The starting design is a 73-residue helical minibinder that lays its second and third helices against a Candidatus Competibacteraceae protein, an EscE/YscE/SsaE family type III secretion system needle protein co-chaperone.

Target: MTSPQTAHCFPLEDELQADGQGVLRRLLLEDLSQQAAQIKRVLDGGVAPAEFERVYNLHNAINAAATVVEKVWQRFHPA

Starting design: MSEIERQARRIRELIKELRRRSKSPDDDDLFDAAEAFVDAFFESKIEEDPLFKRAFEKALRLIRIFLTFMSSS

Backbone model:
Amino acid sequence: MTSPQTAHCFPLEDELQADGQGVLRRLLLEDLSQQAAQIKRVLDGGVAPAEFERVYNLHNAINAAATVVEKVWQRFHPA
Amino acid sequence: MSEIERQARRIRELIKELRRRSKSPDDDDLFDAAEAFVDAFFESKIEEDPLFKRAFEKALRLIRIFLTFMSSS
């Protein structure tokens, strides 16, 4: 049975440098997109007015992080 | 104070230092995106919301990679 503890944080810097085909980049962007979609569902489901700006800013932050991922990957793998 | 907030403050200081060292206009978009992320983190005060906290932890790790790349140039 394969039941290893899979909680590991490998050095993303080394993995991004080795990611010439963009597999890791795509996985990271997809994960961030899923998180943004979860936050958007919270916004769409209705939040109290006092919470709306906070949740909206969180959604913007996740999108900014996605921009950083893309630009960092491009720095390691210039076209 | 949480470890996430501590890391976010460290990232903010590192962005300031890297921006002072960098003379390339090509890097401004990267610095702007990283600053926008950190600013939104502090404005959102997500520390007590486990759903949003997990999302920020992953994003913080990715920003750390950006800053490591820039510091090695």

The binder's Phe37, Phe52, Phe56, Leu62, Ile63 and Phe66 meet a nonpolar stretch of the target's helices. Around them, binder Asp27, Asp49 and Lys58 form salt bridges with target Arg75, Arg54 and Asp31, respectively.

All structures and binding outcomes here come from modelling, with nothing measured. Each candidate edits the reference, the best design so far, and is compared with it.

## Candidate 1

Problem: Binder Asp27 pairs with target Arg75, Ala33 rests on target Thr67, and Lys45 grazes target Arg54. What do Asp27Gln, Ala33Trp and Lys45Tyr do together?

Solution: Predicted binding is far weaker, with no reliable pose. Losing a salt bridge and crowding a small site could both contribute.

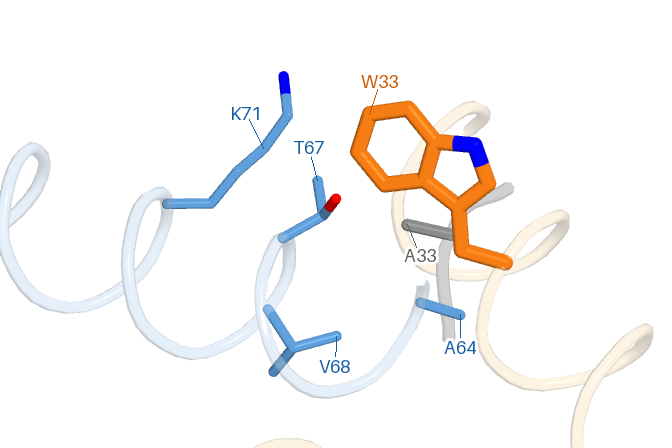
Ala33Trp near target Thr67 and Val68, with the old side chain gray, the new one orange and target residues blue. Only one of the repeated predictions is pictured each time, with dashes for its possible hydrogen bonds; the discussion ignores those that don't recur across predictions.

## Candidate 2

Problem: In the third helix, Phe52 lies against target Ile39, Val55 and Leu58. How does Phe52Glu fare?

Solution: It underperforms in silico, and its placement is uncertain. This nonpolar patch probably cannot compensate for burying a charge.

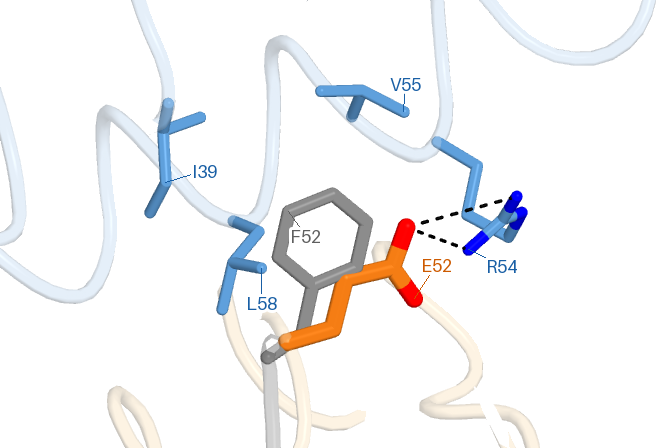
Phe52Glu beside target Ile39, Val55 and Leu58.

## Candidate 3

Problem: Binder Phe37 covers target Ala61 and Ala65, while Arg61 has no lasting partner. What follows from Phe37His and Arg61Gln?

Solution: Predicted affinity falls sharply, and no dependable pose emerges. A polar ring over the alanines is the likelier culprit, though the edits are not separated.

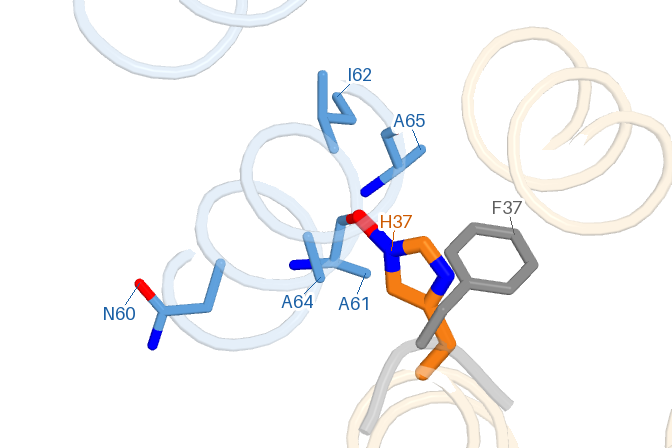
Phe37His beside target Ala61 and Ala65.

## Candidate 4

Problem: In the second helix, Leu30 leans on target Lys71 and Glu43 brushes target Asn57. What about Leu30Gln with Glu43Tyr?

Solution: The pair comes out far behind in the prediction, without a trustworthy pose. Glutamine may suit the lysine's hydrocarbon stem poorly, but tyrosine could share the blame.

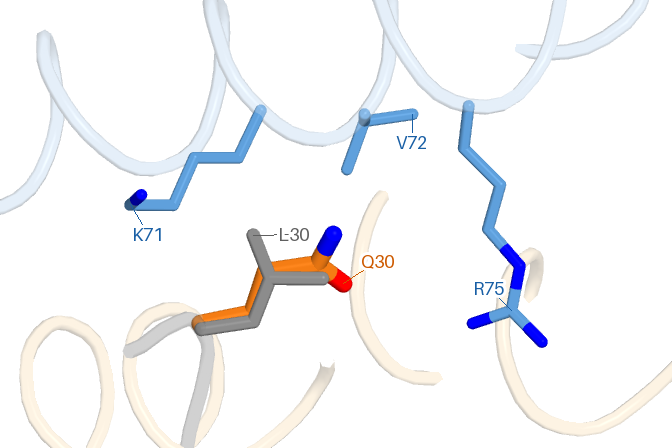
Leu30Gln near target Lys71, Val72 and Arg75.

## Candidate 5

Problem: Binder Phe66 sits on target Val68 and Val72. What does Phe66Tyr, one added hydroxyl, change?

Solution: The edit is predicted to be damaging, and the pose becomes uncertain. Valine side chains offer no hydrogen bond, so the hydroxyl is probably stranded.

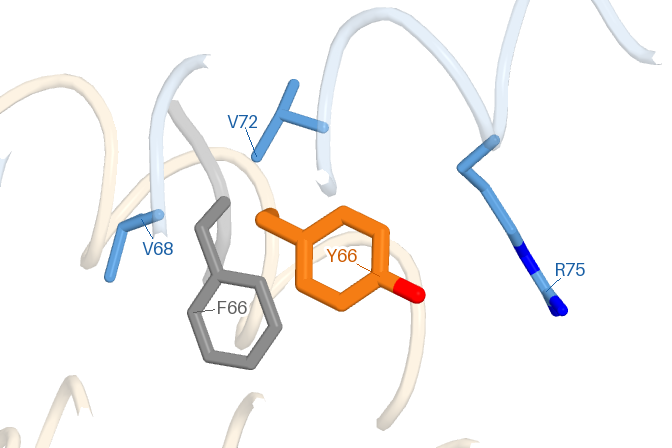
Phe66Tyr beside target Val68 and Val72.

## Candidate 6

Problem: Binder Asp29 skims target Lys71, Thr68 skims target Glu13, and Arg61 lacks a steady contact. How do Asp29Asn, Arg61Gln and Thr68Lys perform?

Solution: Predicted binding is weaker, with no settled pose. Removing a negative charge near the lysine may matter, but such faint contacts explain little.

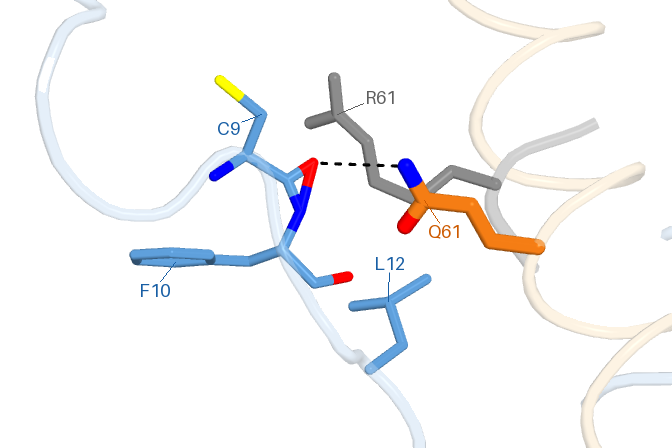
Arg61Gln near target Cys9, Phe10 and Leu12.

## Candidate 7

Problem: Binder Leu30 meets target Lys71, and Ala40 lightly touches target Asn57 and Ala61. Where do Leu30Met and Ala40Leu lead?

Solution: They come out behind in the prediction, with the binder's position unresolved. Leucine may be too bulky at 40, although methionine's part is unknown.

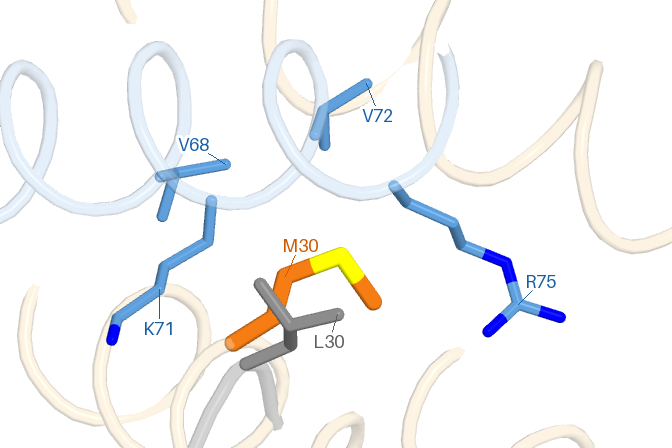
Leu30Met near target Val68, Lys71 and Val72.

## Candidate 8

Problem: Binder Ser44 makes a backbone hydrogen bond to target Arg54, Ala55 touches target Gln35, and Phe66 covers target Val68 and Val72. What comes of Ser44Ala, Ala55Ile and Phe66Leu?

Solution: Predicted affinity rises, making this the reference. Ala44 rests against target Arg54, Ile55 reaches target Gln35, Ile39 and Ile62, and Leu66 settles on target Val69 and Val72. Binder Met70 also gains target Val72, while Phe56 loses target Leu58. Better nonpolar filling is plausible, but no edit can claim it alone.

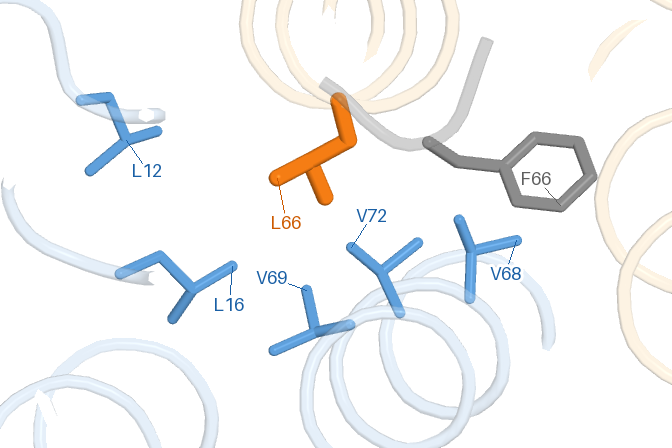
Phe66Leu among target Val68, Val69 and Val72.

## Candidate 9

Problem: Binder Phe37 covers target Ala61 and Ala65, Ile63 meets target Ala65 and Val68, and Ile65 meets target Leu12. How do Phe37Met, Ile63Phe and Ile65Arg fare?

Solution: They underperform badly in silico and yield no credible pose. Reshaping the core while putting a charge beside a leucine probably disrupts the fit.

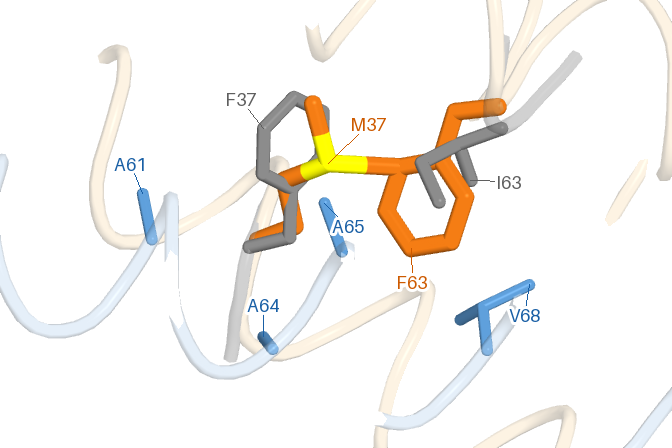
Phe37Met and Ile63Phe around target Ala61, Ala65 and Val68.

## Candidate 10

Problem: Binder Asp29 now pairs with target Lys71, Glu43 grazes target Arg54 and Asn57, and Ser73 touches target Phe76. What do Asp29Glu, Glu43Arg and Ser73Ile bring?

Solution: The set is predicted to be advantageous and becomes the reference. Glu29 keeps the salt bridge and also lies along the lysine, Arg43 brushes target Asn57, and Ile73 meets target Phe76. Binder Phe56 regains target Leu58, while Ala33 loses target Ala64. Longer reach at 29 and a greasier side chain at 73 may both help.

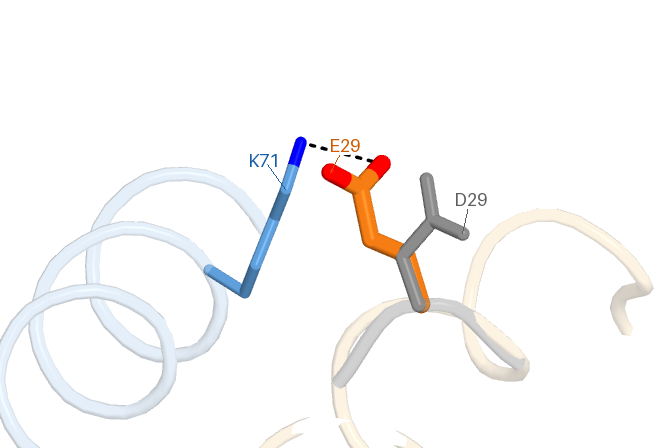
Asp29Glu beside target Lys71.

## Candidate 11

Problem: Ser22, in a binder loop, has no regular contact with the target. Does Ser22Lys matter?

Solution: It is predicted to be tolerated, with essentially no change, so the reference stays. Lysine finds no partner either, presumably being too far away.

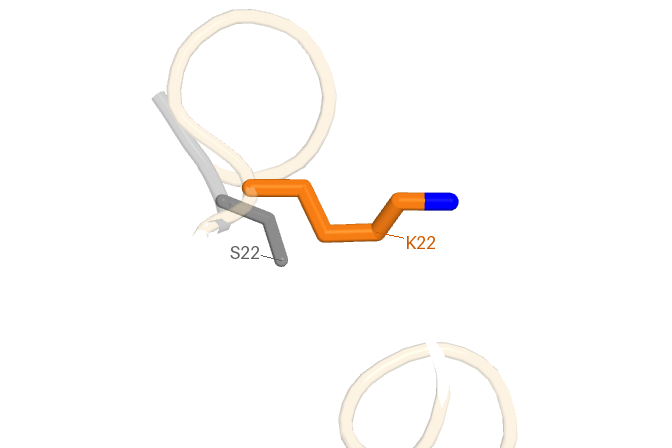
Ser22Lys, with no target residue close enough to draw.

## Candidate 12

Problem: Binder Ala40 now presses on target Asn57 and Ala61. What happens with Ala40Gly?

Solution: It outperforms in silico and is carried forward. Gly40 only skims those residues, while binder Ala44 gains target Leu58. Removing the methyl may let the helix sit closer, consistent with the earlier setback involving leucine here.

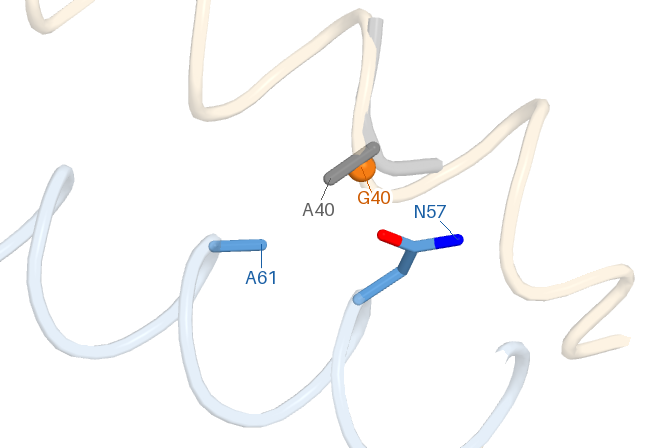
Ala40Gly opposite target Asn57 and Ala61.

## Candidate 13

Problem: Binder Glu48 grazes target Arg54, Lys58 pairs with target Asp31, and Ile63 meets target Ala65 and Val68. What results from Glu48Met, Lys58Asn and Ile63Lys?

Solution: Predicted binding is much weaker, and the binder shifts. Asn58 hydrogen-bonds to target Gln35, but Met48 and Lys63 find no steady partners. Although some contacts form elsewhere, binder Leu62 and Ile65 lose nonpolar ones. Giving up both a salt bridge and a core isoleucine probably explains the drop.

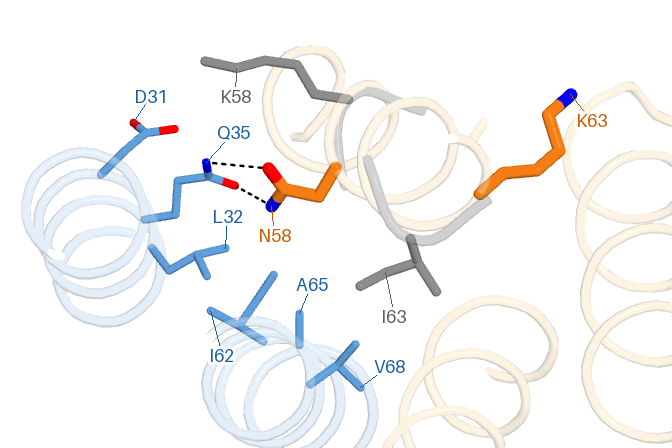
Lys58Asn and Ile63Lys near target Asp31, Gln35, Ala65 and Val68.

## Candidate 14

Problem: Binder Glu29 pairs with target Lys71, Ala34 brushes target Val68, and Leu66 lies on target Val69 and Val72. How about Glu29Gln, Ala34Thr and Leu66Tyr?

Solution: Predicted affinity falls steeply, leaving no reliable pose. Tyrosine at 66 was unfavorable alone, and neutralizing the glutamate may add to the cost.

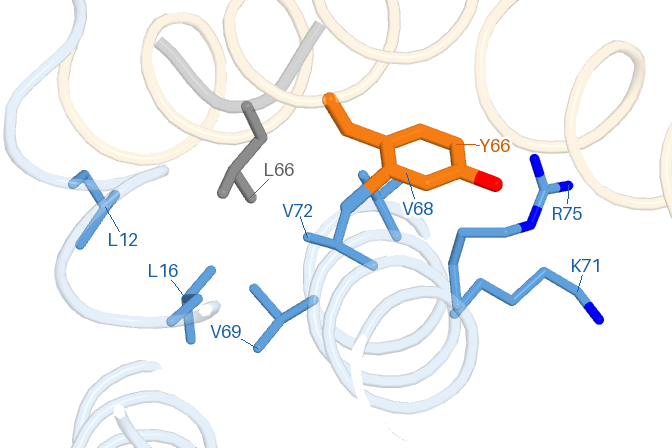
Leu66Tyr among target Val68, Val69 and Val72.

## Candidate 15

Problem: Binder Arg43 now rests on target Asn57, and Leu62 on target Leu28 and Val69. What do Arg43Gln and Leu62Arg do?

Solution: This candidate comes out behind in the prediction. Gln43 keeps its partner, while Arg62 retains target Leu28 and forms a salt bridge with target Asp31, but leaves target Val69. Binder Leu66 gains target Leu12, and Ile65 loses target Glu13. The new charge pair may not repay the lost nonpolar fit.

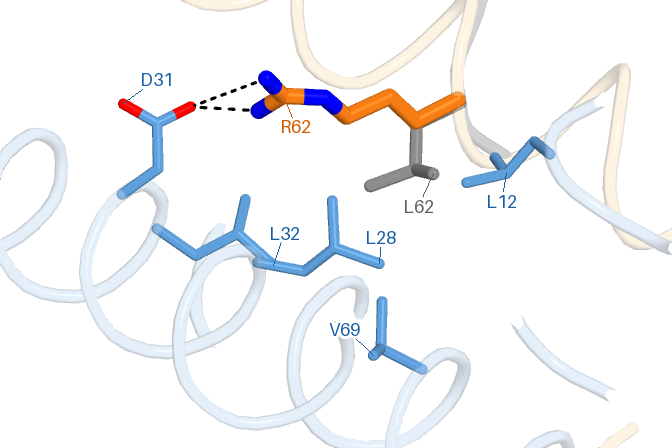
Leu62Arg near target Leu28, Asp31 and Val69.

## Candidate 16

Problem: Binder Phe37 covers target Ala61 and Ala65, Arg43 meets target Asn57, and Glu48 skims target Arg54. What is the effect of Phe37Tyr, Arg43Ala and Glu48Asp?

Solution: The trio is predicted to be severely damaging. Tyr37 and Ala43 keep the same partners, Asp48 has none, and binder Leu30 gains target Val68. The contacts hardly explain so large a loss, though a buried hydroxyl might.

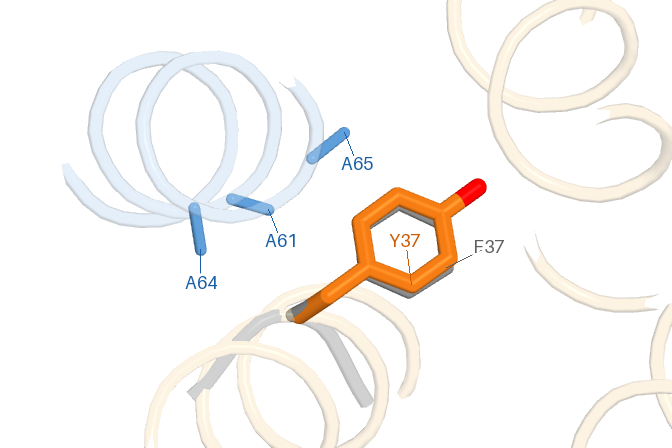
Phe37Tyr over target Ala61, Ala64 and Ala65.

## Candidate 17

Problem: Binder Asp27 pairs with target Arg75, and Ala33 sits on target Thr67. How do Asp27Ser and Ala33Gly compare?

Solution: Predicted binding is weaker. Ser27 offers the arginine only a hydrogen bond, Gly33 just grazes target Ala64 and Val68, and binder Ile65 loses target Glu13. Both the charge and the methyl may have been useful.

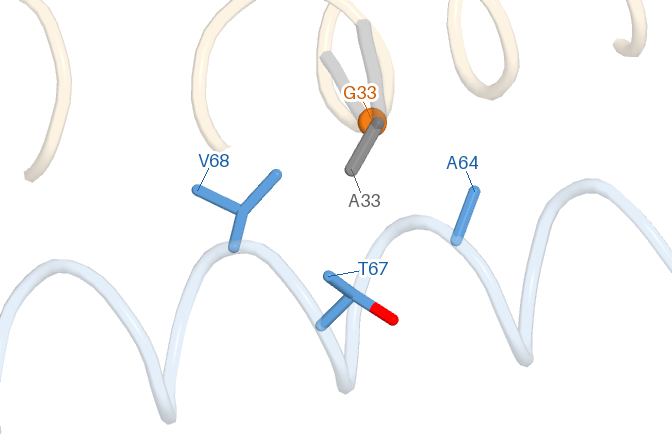
Ala33Gly near target Ala64, Thr67 and Val68.

## Candidate 18

Problem: Binder Leu30 touches target Lys71 and Val72, while Ala44 meets target Leu58 and makes a backbone hydrogen bond to target Arg54. What follows from Leu30Ile and Ala44Gly?

Solution: The pair comes out ahead in the prediction and becomes the reference. Ile30 adds target Arg75, and Gly44 keeps the hydrogen bond while leaving target Leu58. Binder Ala33, Ile46 and Phe56 gain target Val68, Leu58 and Ile62, respectively. The helices may nest more closely, through either edit or both.

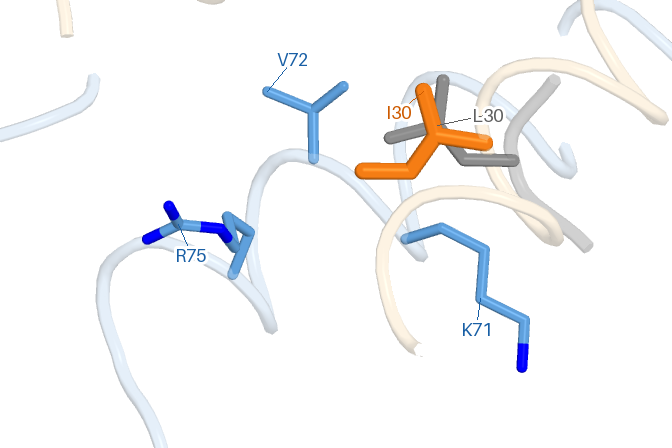
Leu30Ile beside target Lys71, Val72 and Arg75.

## What the target wants

Candidate 18 is the best overall, with a confidently modelled interface and far stronger predicted binding than the start. It carries Asp29Glu, Leu30Ile, Ala40Gly, Glu43Arg, Ser44Gly, Ala55Ile, Phe66Leu and Ser73Ile.

Final design: MSEIERQARRIRELIKELRRRSKSPDDDEIFDAAEAFVDGFFRGKIEEDPLFKRIFEKALRLIRILLTFMSSI

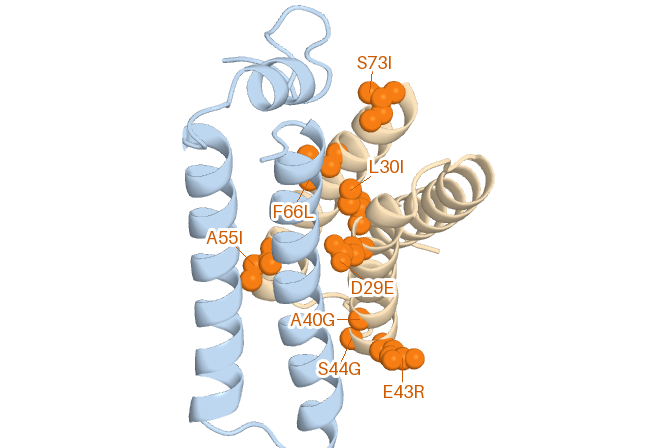
The final complex, with the target pale blue, the binder pale orange and side chains that differ from the start as orange spheres.

The predictions favor a nonpolar binder core: phenylalanine at 37 over target Ala61 and Ala65, phenylalanine at 52 against target Ile39, Val55 and Leu58, and branched hydrocarbon side chains at 30, 55, 62, 63 and 66. Binder Phe56 adds to that core, and Phe69, Met70 and Ile73 gather around target Phe76.

At the rim, they favor acids at binder 27 and 29, facing target Arg75 and Lys71, and lysine at binder 58, facing target Asp31. Along the second helix, small residues fit best: alanine at 33 and glycine at 40 and 44.

They disfavor charges or hydroxyls in the core, bulk at those tight spots, and neutralized salt bridges. The firmest evidence comes from the single edits at 40, 52 and 66, while the other preferences are inferred from combined edits and modelled contacts.